# A nanobody against the loop and strand of a DUF3303 protein

The surface this nanobody covers is a short stretch of a DUF3303 domain-containing protein from Actinomycetes, running from a helix through a loop into a β-strand. The structures and changes in binding described here all come from computation, and none has been measured.

Target: MLFHIKQSHAPADCPFGSGGSRSLFDGDHPDVTVHGYWLAFPQHTTYLVVETDDIAHLQAFLKPGAGVTLCEITPVSDRPVAPHR

Starting nanobody: QVQLVESGGGLVQTGDSLRLSCAASGRTDSIGNMGWFRQAPGKERELVAAINRRGSSTYYADFAKGRFTISRDNAKNMLYLRMSSLKPEDTAVYYCAALEMDFWTRNENLYNYWGQGTQVTVSS

Structure prediction before any mutation:
Amino acid sequence: MLFHIKQSHAPADCPFGSGGSRSLFDGDHPDVTVHGYWLAFPQHTTYLVVETDDIAHLQAFLKPGAGVTLCEITPVSDRPVAPHR
Amino acid sequence: QVQLVESGGGLVQTGDSLRLSCAASGRTDSIGNMGWFRQAPGKERELVAAINRRGSSTYYADFAKGRFTISRDNAKNMLYLRMSSLKPEDTAVYYCAALEMDFWTRNENLYNYWGQGTQVTVSS
């Protein structure tokens, strides 16, 4: 199942100089596969598309940033919606 | 500013074993996950195996499971791929790749550094 994630932080909480954006997630979860990763600097936002089969895997992946980030998590599809009929 | 150089490719027979090596130089402290990709003629480049920064966790593509072993030596800045029970369909250019991030991905476009590739040819 695919999820789009918008992960933001306030400029005052920016991890620049203290681990960078890699400090905001735990990538050692093989049950979470990253399909896309984009930095929106200077907006202090990271966009991800990830694949996993359980919300608990997303929670573990995002846990390191939980104190300083706001996450918008949206289930997405790589297939079009069936046409009318 | 990371440079990757592969070695160890060549022509071998079906059933043979081969070890690929990749030497990393430059700002190697910025390297997180590493992997081996391969590209056969007329096919898209595909992930073969990946390993995390510490070398404690690995990923293998289905065709590689049980036959290939990825490892890394961070003291020497080396990445290895030991390939056994080689088949003609393993014929490809093999690339060493490095990611500045500590996550798992099969998307080649996310890998920041690439070697020039080493040819592996497996004859029947």

Numbering is sequential along each chain, without an antibody numbering scheme. On the target, the helix presents Arg22, the loop includes Phe25 and Gly27 to Pro30, and the strand runs from Thr33 to Tyr37. The binder's CDR3 lies along this stretch, while CDR2 approaches Asp28 and Arg22. Each design is built on the best so far, which I call the reference.

## CDR3 and its CDR2 neighbors

The first design changes binder Trp104 to Asp and Leu110 to Phe. Trp104 lies against target Pro30, hydrogen-bonds to the Gly27 backbone and pairs main chains with Val34, while Leu110 rests on Gly36. The predicted effect on binding is strongly detrimental. No reliable placement emerges. Trading a large ring for a carboxylate near target Asp28 could be costly, but either edit may be responsible.

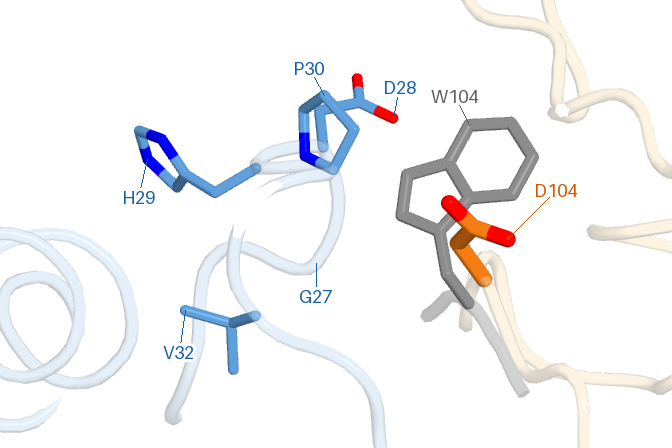
Trp104 to Asp near target Gly27 to Pro30, with the old side chain gray, the new one orange and target residues blue. These views use one predicted model apiece and draw its polar contacts as dashes; a bond that most other predictions lack is treated as absent in the text.

Next come Asn52 to Phe and Asp102 to Ser. Binder Asn52 hydrogen-bonds to target Asp28, and Asp102 makes a main-chain bond with Gly27. This binder should bind far less avidly than the reference. Its position becomes uncertain. Phenylalanine cannot supply the asparagine's hydrogen bond, though the serine may also contribute.

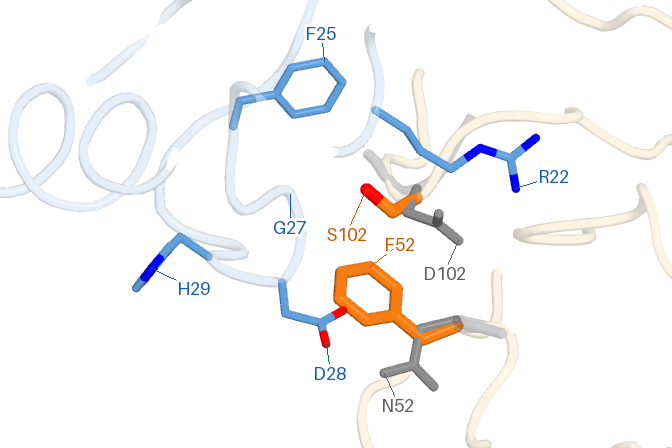
Asn52 to Phe and Asp102 to Ser, with target Arg22, Phe25, Gly27 and Asp28.

Leu110 to Asn alters only the residue resting on target Gly36. With this edit, binding is expected to weaken sharply. The model finds no convincing complex, suggesting that a polar amide cannot replace the leucine's nonpolar packing.

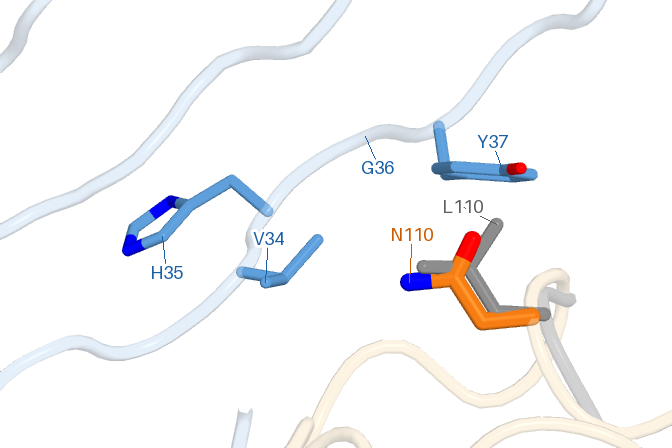
Leu110 to Asn beside target Val34 to Tyr37.

## Around the target's Pro30

Ser57 to Val changes a CDR2 residue with no consistent target contact. The modelled complex is about as tight as the reference. Valine reaches target Pro30, apparently without net benefit, and serine stays.

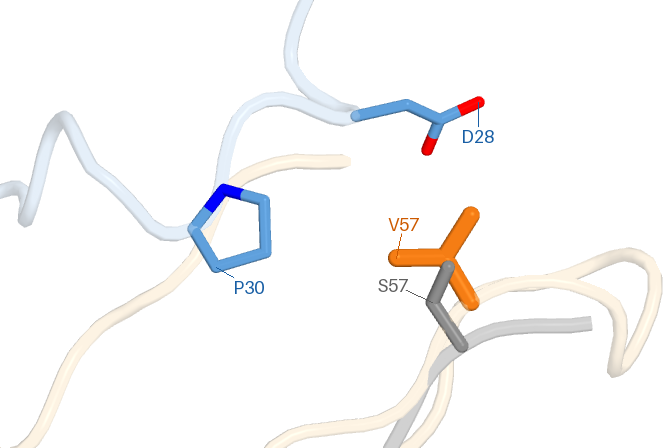
Ser57 to Val near target Asp28 and Pro30.

Tyr59 to Val changes another binder residue without a consistent contact. This edit is predicted to improve binding, and the design becomes the reference. Val59 settles against target Pro30, whose ring suits a nonpolar partner. Since valine at 57 also reaches that proline, the geometry of the contact probably matters.

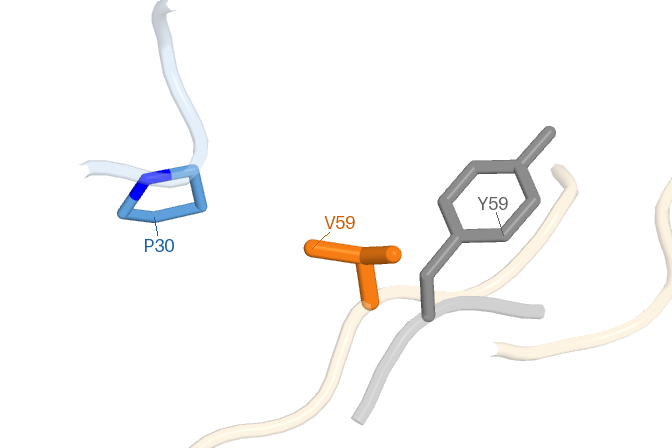
Tyr59 to Val beside target Pro30.

The next design combines Glu100 to Thr with Trp104 to Phe. Binder Glu100 bonds through its backbone to target Arg22. In this reference, Trp104 lies against Asp28 and Pro30, bonds to the Gly27 and Asp28 backbones, and pairs with Val34. The computed effect is favorable, and both edits carry forward.

Thr100 keeps the Arg22 bond. Phe104 loses the indole's hydrogen bonds but keeps the Val34 pairing and covers Asp28, His29 and Pro30, while binder Ser57 gains a bond to the Asp28 backbone. The smaller ring may fit the loop better, although I cannot separate its contribution from the threonine's.

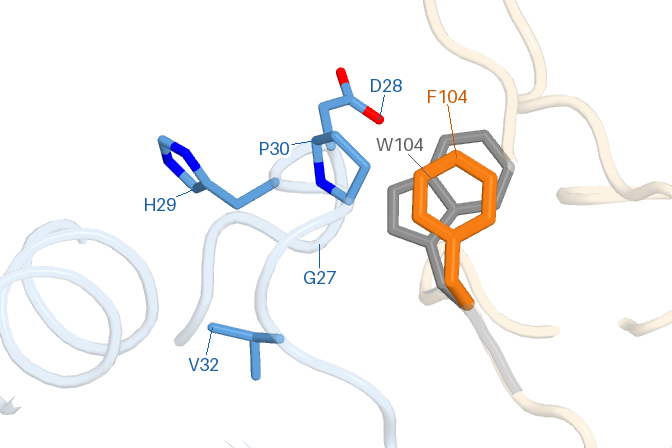
Trp104 to Phe with target Gly27 to Pro30 and Val32.

## The strand and the adjoining loop

Leu110 to Trp enlarges a binder residue that now only grazes target Val34 to Tyr37. The variant should bind much less avidly than the reference. Tryptophan bonds to the His35 backbone and lies against Gly36 and Tyr37, but binder Met101 and Phe103 both lose target Phe25. The local gain seems to displace the rest of CDR3.

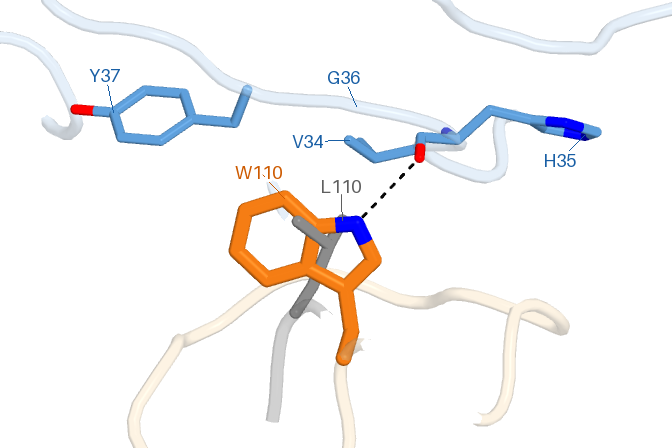
Leu110 to Trp beside target Val34 to Tyr37.

Asp102 to Leu comes with Phe104 to Ser. Binder Asp102 here forms a salt bridge with target Arg22, and Phe104 covers Asp28 to Pro30. Binding is expected to weaken greatly. No dependable arrangement is found, plausibly because both a charge pair and an aromatic surface are removed.

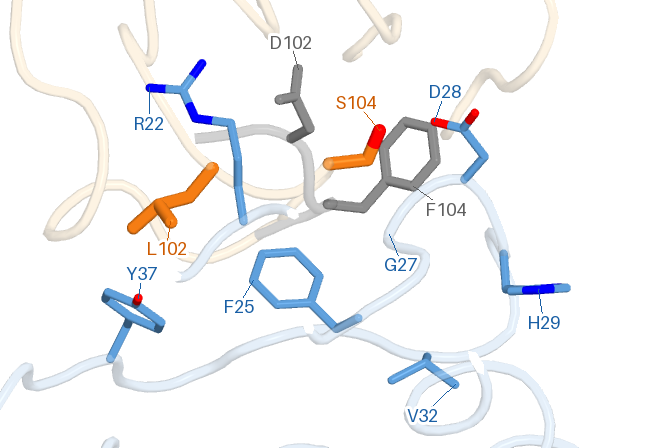
Asp102 to Leu and Phe104 to Ser, with target Arg22, Phe25 and Gly27 to His29.

Now take Val59 to Phe and Arg106 to Lys. Binder Val59 rests on target Pro30, while Arg106 brushes Thr33 and Val34. The predicted complex is tighter, and it becomes the reference with both edits. Phe59 spans Pro30 and Thr33, whereas Lys106 remains peripheral. Broader packing is the likelier explanation, but neither edit is tested alone. The contacts do not explain why the similar, original Tyr59 fails to engage.

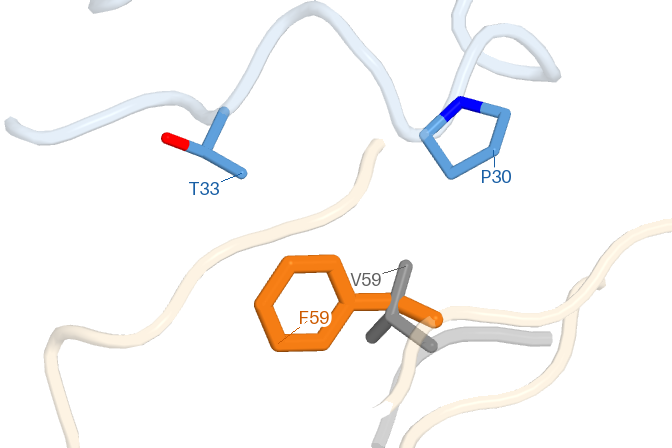
Val59 to Phe with target Pro30 and Thr33.

Leu110 to Thr shortens a binder side chain that skims target Val34 to Gly36. The edit severely impairs predicted binding. Threonine makes no lasting contact, and elsewhere Phe59 loses target Pro30, Thr100 loses Arg22 and Met101 loses Phe25. Such distant effects suggest that leucine helps hold CDR3 in shape.

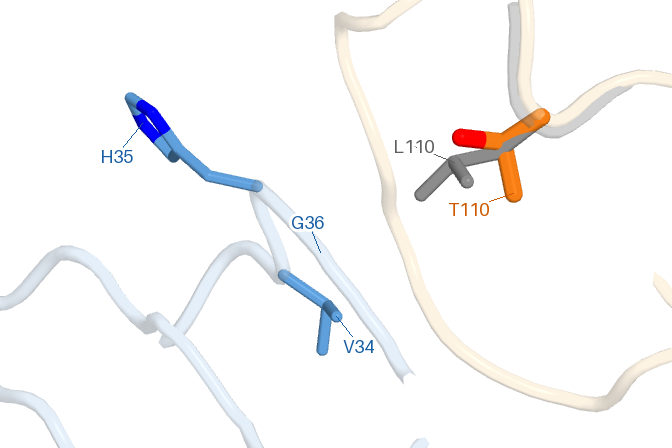
Leu110 to Thr near target Val34 to Gly36.

Lys106 to Asn replaces the binder residue brushing target Thr33 and Val34. The modelled effect is detrimental. Asparagine lightly touches Thr33 and His35, a shift that explains little. Length or positive charge may matter, given that the starting Arg106 forms a salt bridge with target Glu51.

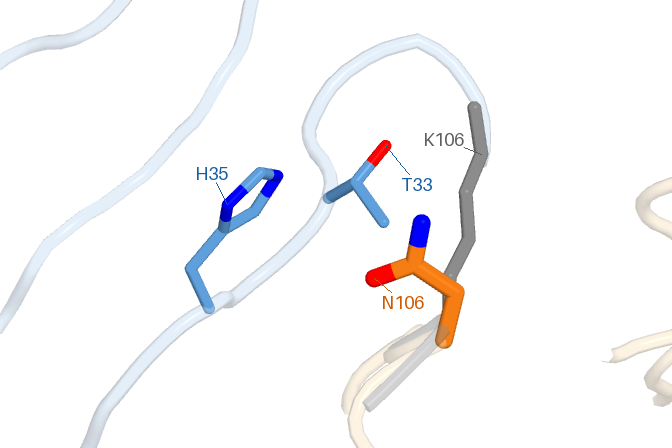
Lys106 to Asn near target Thr33 and His35.

## From Arg22 across to the strand

Arg53 to Leu is paired with Phe104 to Leu. Binder Arg53 sits near the like-charged target Arg22, and Phe104 covers Asp28 to Pro30. This binder should be far less avid than the reference. It has no well-defined placement, so any relief of repulsion is insufficient. Leucine may be a poor substitute for the flat ring, or Arg53 may have an unseen role.

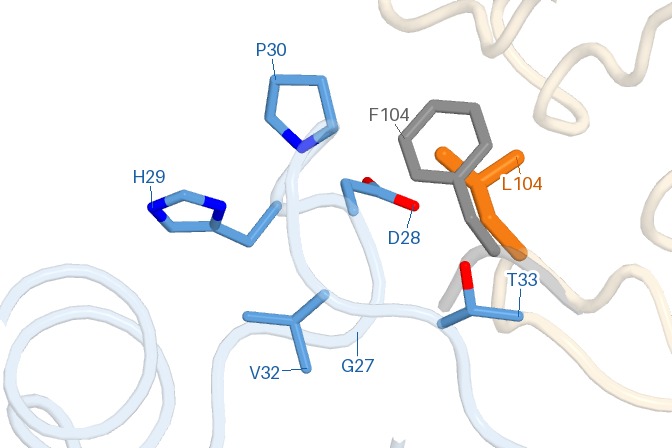
Phe104 to Leu with target Gly27 to Pro30, Val32 and Thr33.

Another design changes Asp102 to Asn and Phe104 to Asn. Binder Asp102 now only skirts target Arg22, Phe25, Gly27 and Asp28, while Phe104 lies on the loop. Binding is expected to fall steeply. The complex cannot be modelled reliably. Losing the ring is a plausible cause, as is losing the charge near Arg22.

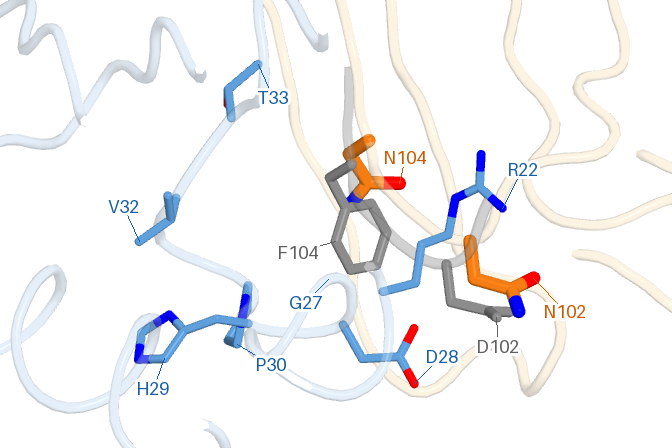
Asp102 to Asn and Phe104 to Asn, with target Arg22 and Gly27 to Pro30.

Leu110 to Val keeps the binder side chain beside target Val34 to Gly36 aliphatic. The computed complex is much less tight than the reference. Valine just reaches His35. Although binder Lys106 gains packing against Thr33, Phe59 loses Pro30 and Met101 loses Phe25. Leucine's shape therefore seems to matter as well as its hydrophobicity.

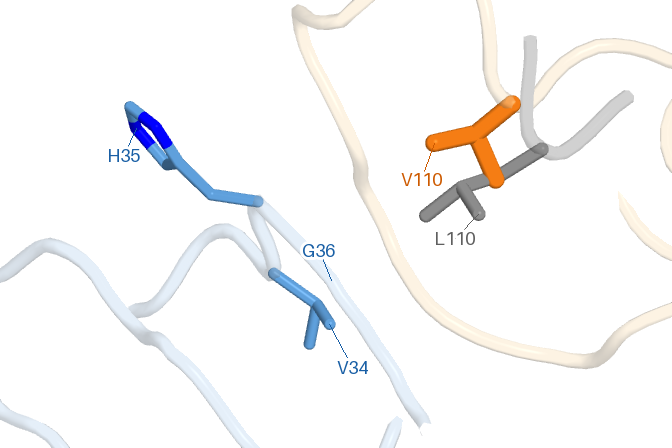
Leu110 to Val near target Val34 to Gly36.

Ser57 to Thr accompanies Leu110 to Arg. Binder Ser57 bonds to the target's Asp28 backbone, and Leu110 skims the strand. The pair badly impairs predicted binding. No credible binding mode appears. Threonine keeps a hydroxyl, so I suspect the arginine, given the other results at 110.

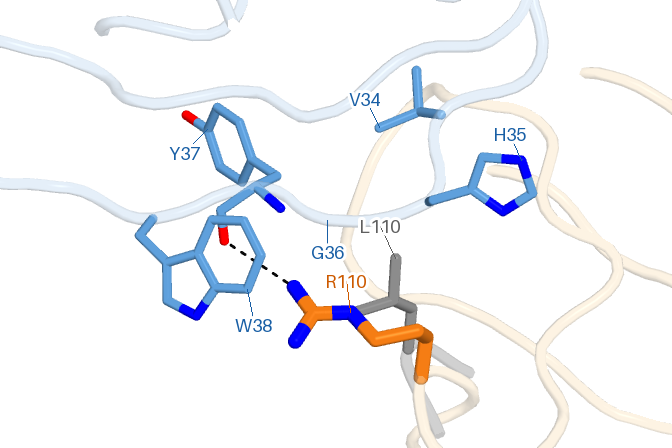
Leu110 to Arg beside target Val34 to Trp38.

Phe103 to Leu comes with Lys106 to Tyr. Binder Phe103 nestles against target Phe25, Val34 and Tyr37, while Lys106 brushes Thr33 and Val34. The predicted effect is strongly detrimental. The binder's placement is unresolved. Leucine may underfill this aromatic patch, but the charge at 106 is also gone.

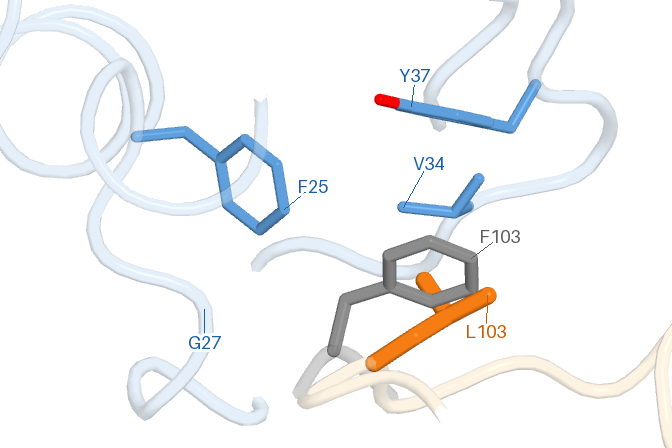
Phe103 to Leu with target Phe25, Gly27, Val34 and Tyr37.

Arg53 to Lys and Phe104 to Tyr are conservative edits to the binder residues facing target Arg22 and Asp28 to Pro30, respectively. The variant should bind far less avidly than the reference. No trustworthy complex emerges. The added hydroxyl may fit poorly against the loop, although the lysine could equally be responsible.

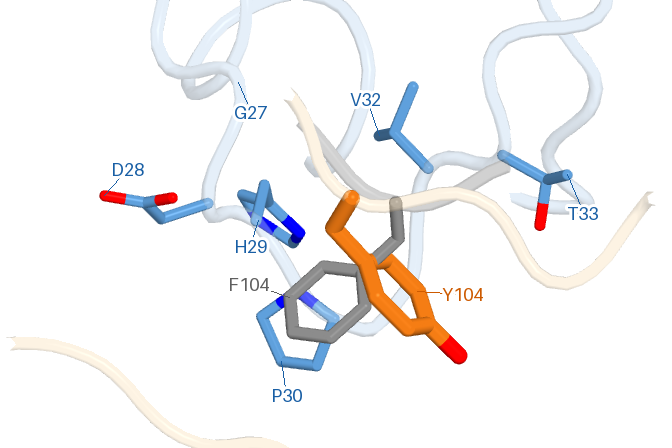
Phe104 to Tyr with target Gly27 to Pro30, Val32 and Thr33.

## The interface as a whole

The best design carries Tyr59 to Phe, Glu100 to Thr, Trp104 to Phe and Arg106 to Lys. It is predicted to bind far better than the starting nanobody, with moderate confidence in the modelled interface.

Final nanobody: QVQLVESGGGLVQTGDSLRLSCAASGRTDSIGNMGWFRQAPGKERELVAAINRRGSSTFYADFAKGRFTISRDNAKNMLYLRMSSLKPEDTAVYYCAALTMDFFTKNENLYNYWGQGTQVTVSS

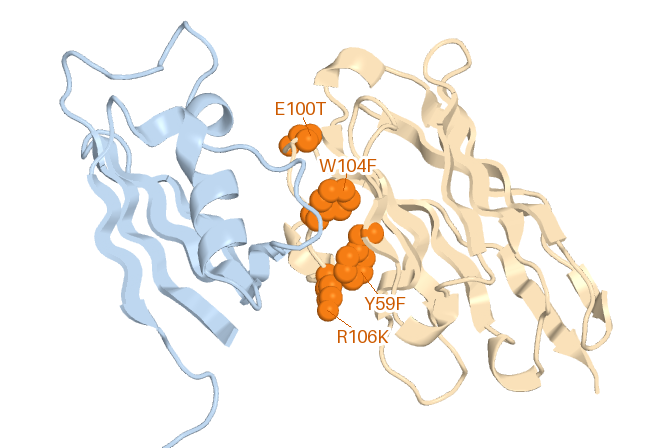
The final complex, with the target pale blue, the binder pale orange and side chains that differ from the start as orange spheres.

The predictions favor nonpolar cover for two target patches. Binder Met101 and Phe103 engage Phe25 and Tyr37, while Phe59 and Phe104 lie against Pro30 and its neighbors. Hydrogen bonds hold the arrangement: binder residues 104, 105 and 107 engage the backbone of target Val34 and His35, Asn52 and Ser57 meet Asp28, and the Thr100 backbone meets Arg22.

They also favor a long, positive side chain at 106 and leucine at 110, where larger, smaller and polar replacements all fare badly despite leucine's light contact. Nonaromatic residues or tyrosine at 104, and edits at 52, 53, 102 and 103, are best avoided provisionally, since their evidence comes only from paired edits. A new local contact is unlikely to help if it costs the packing on target Phe25.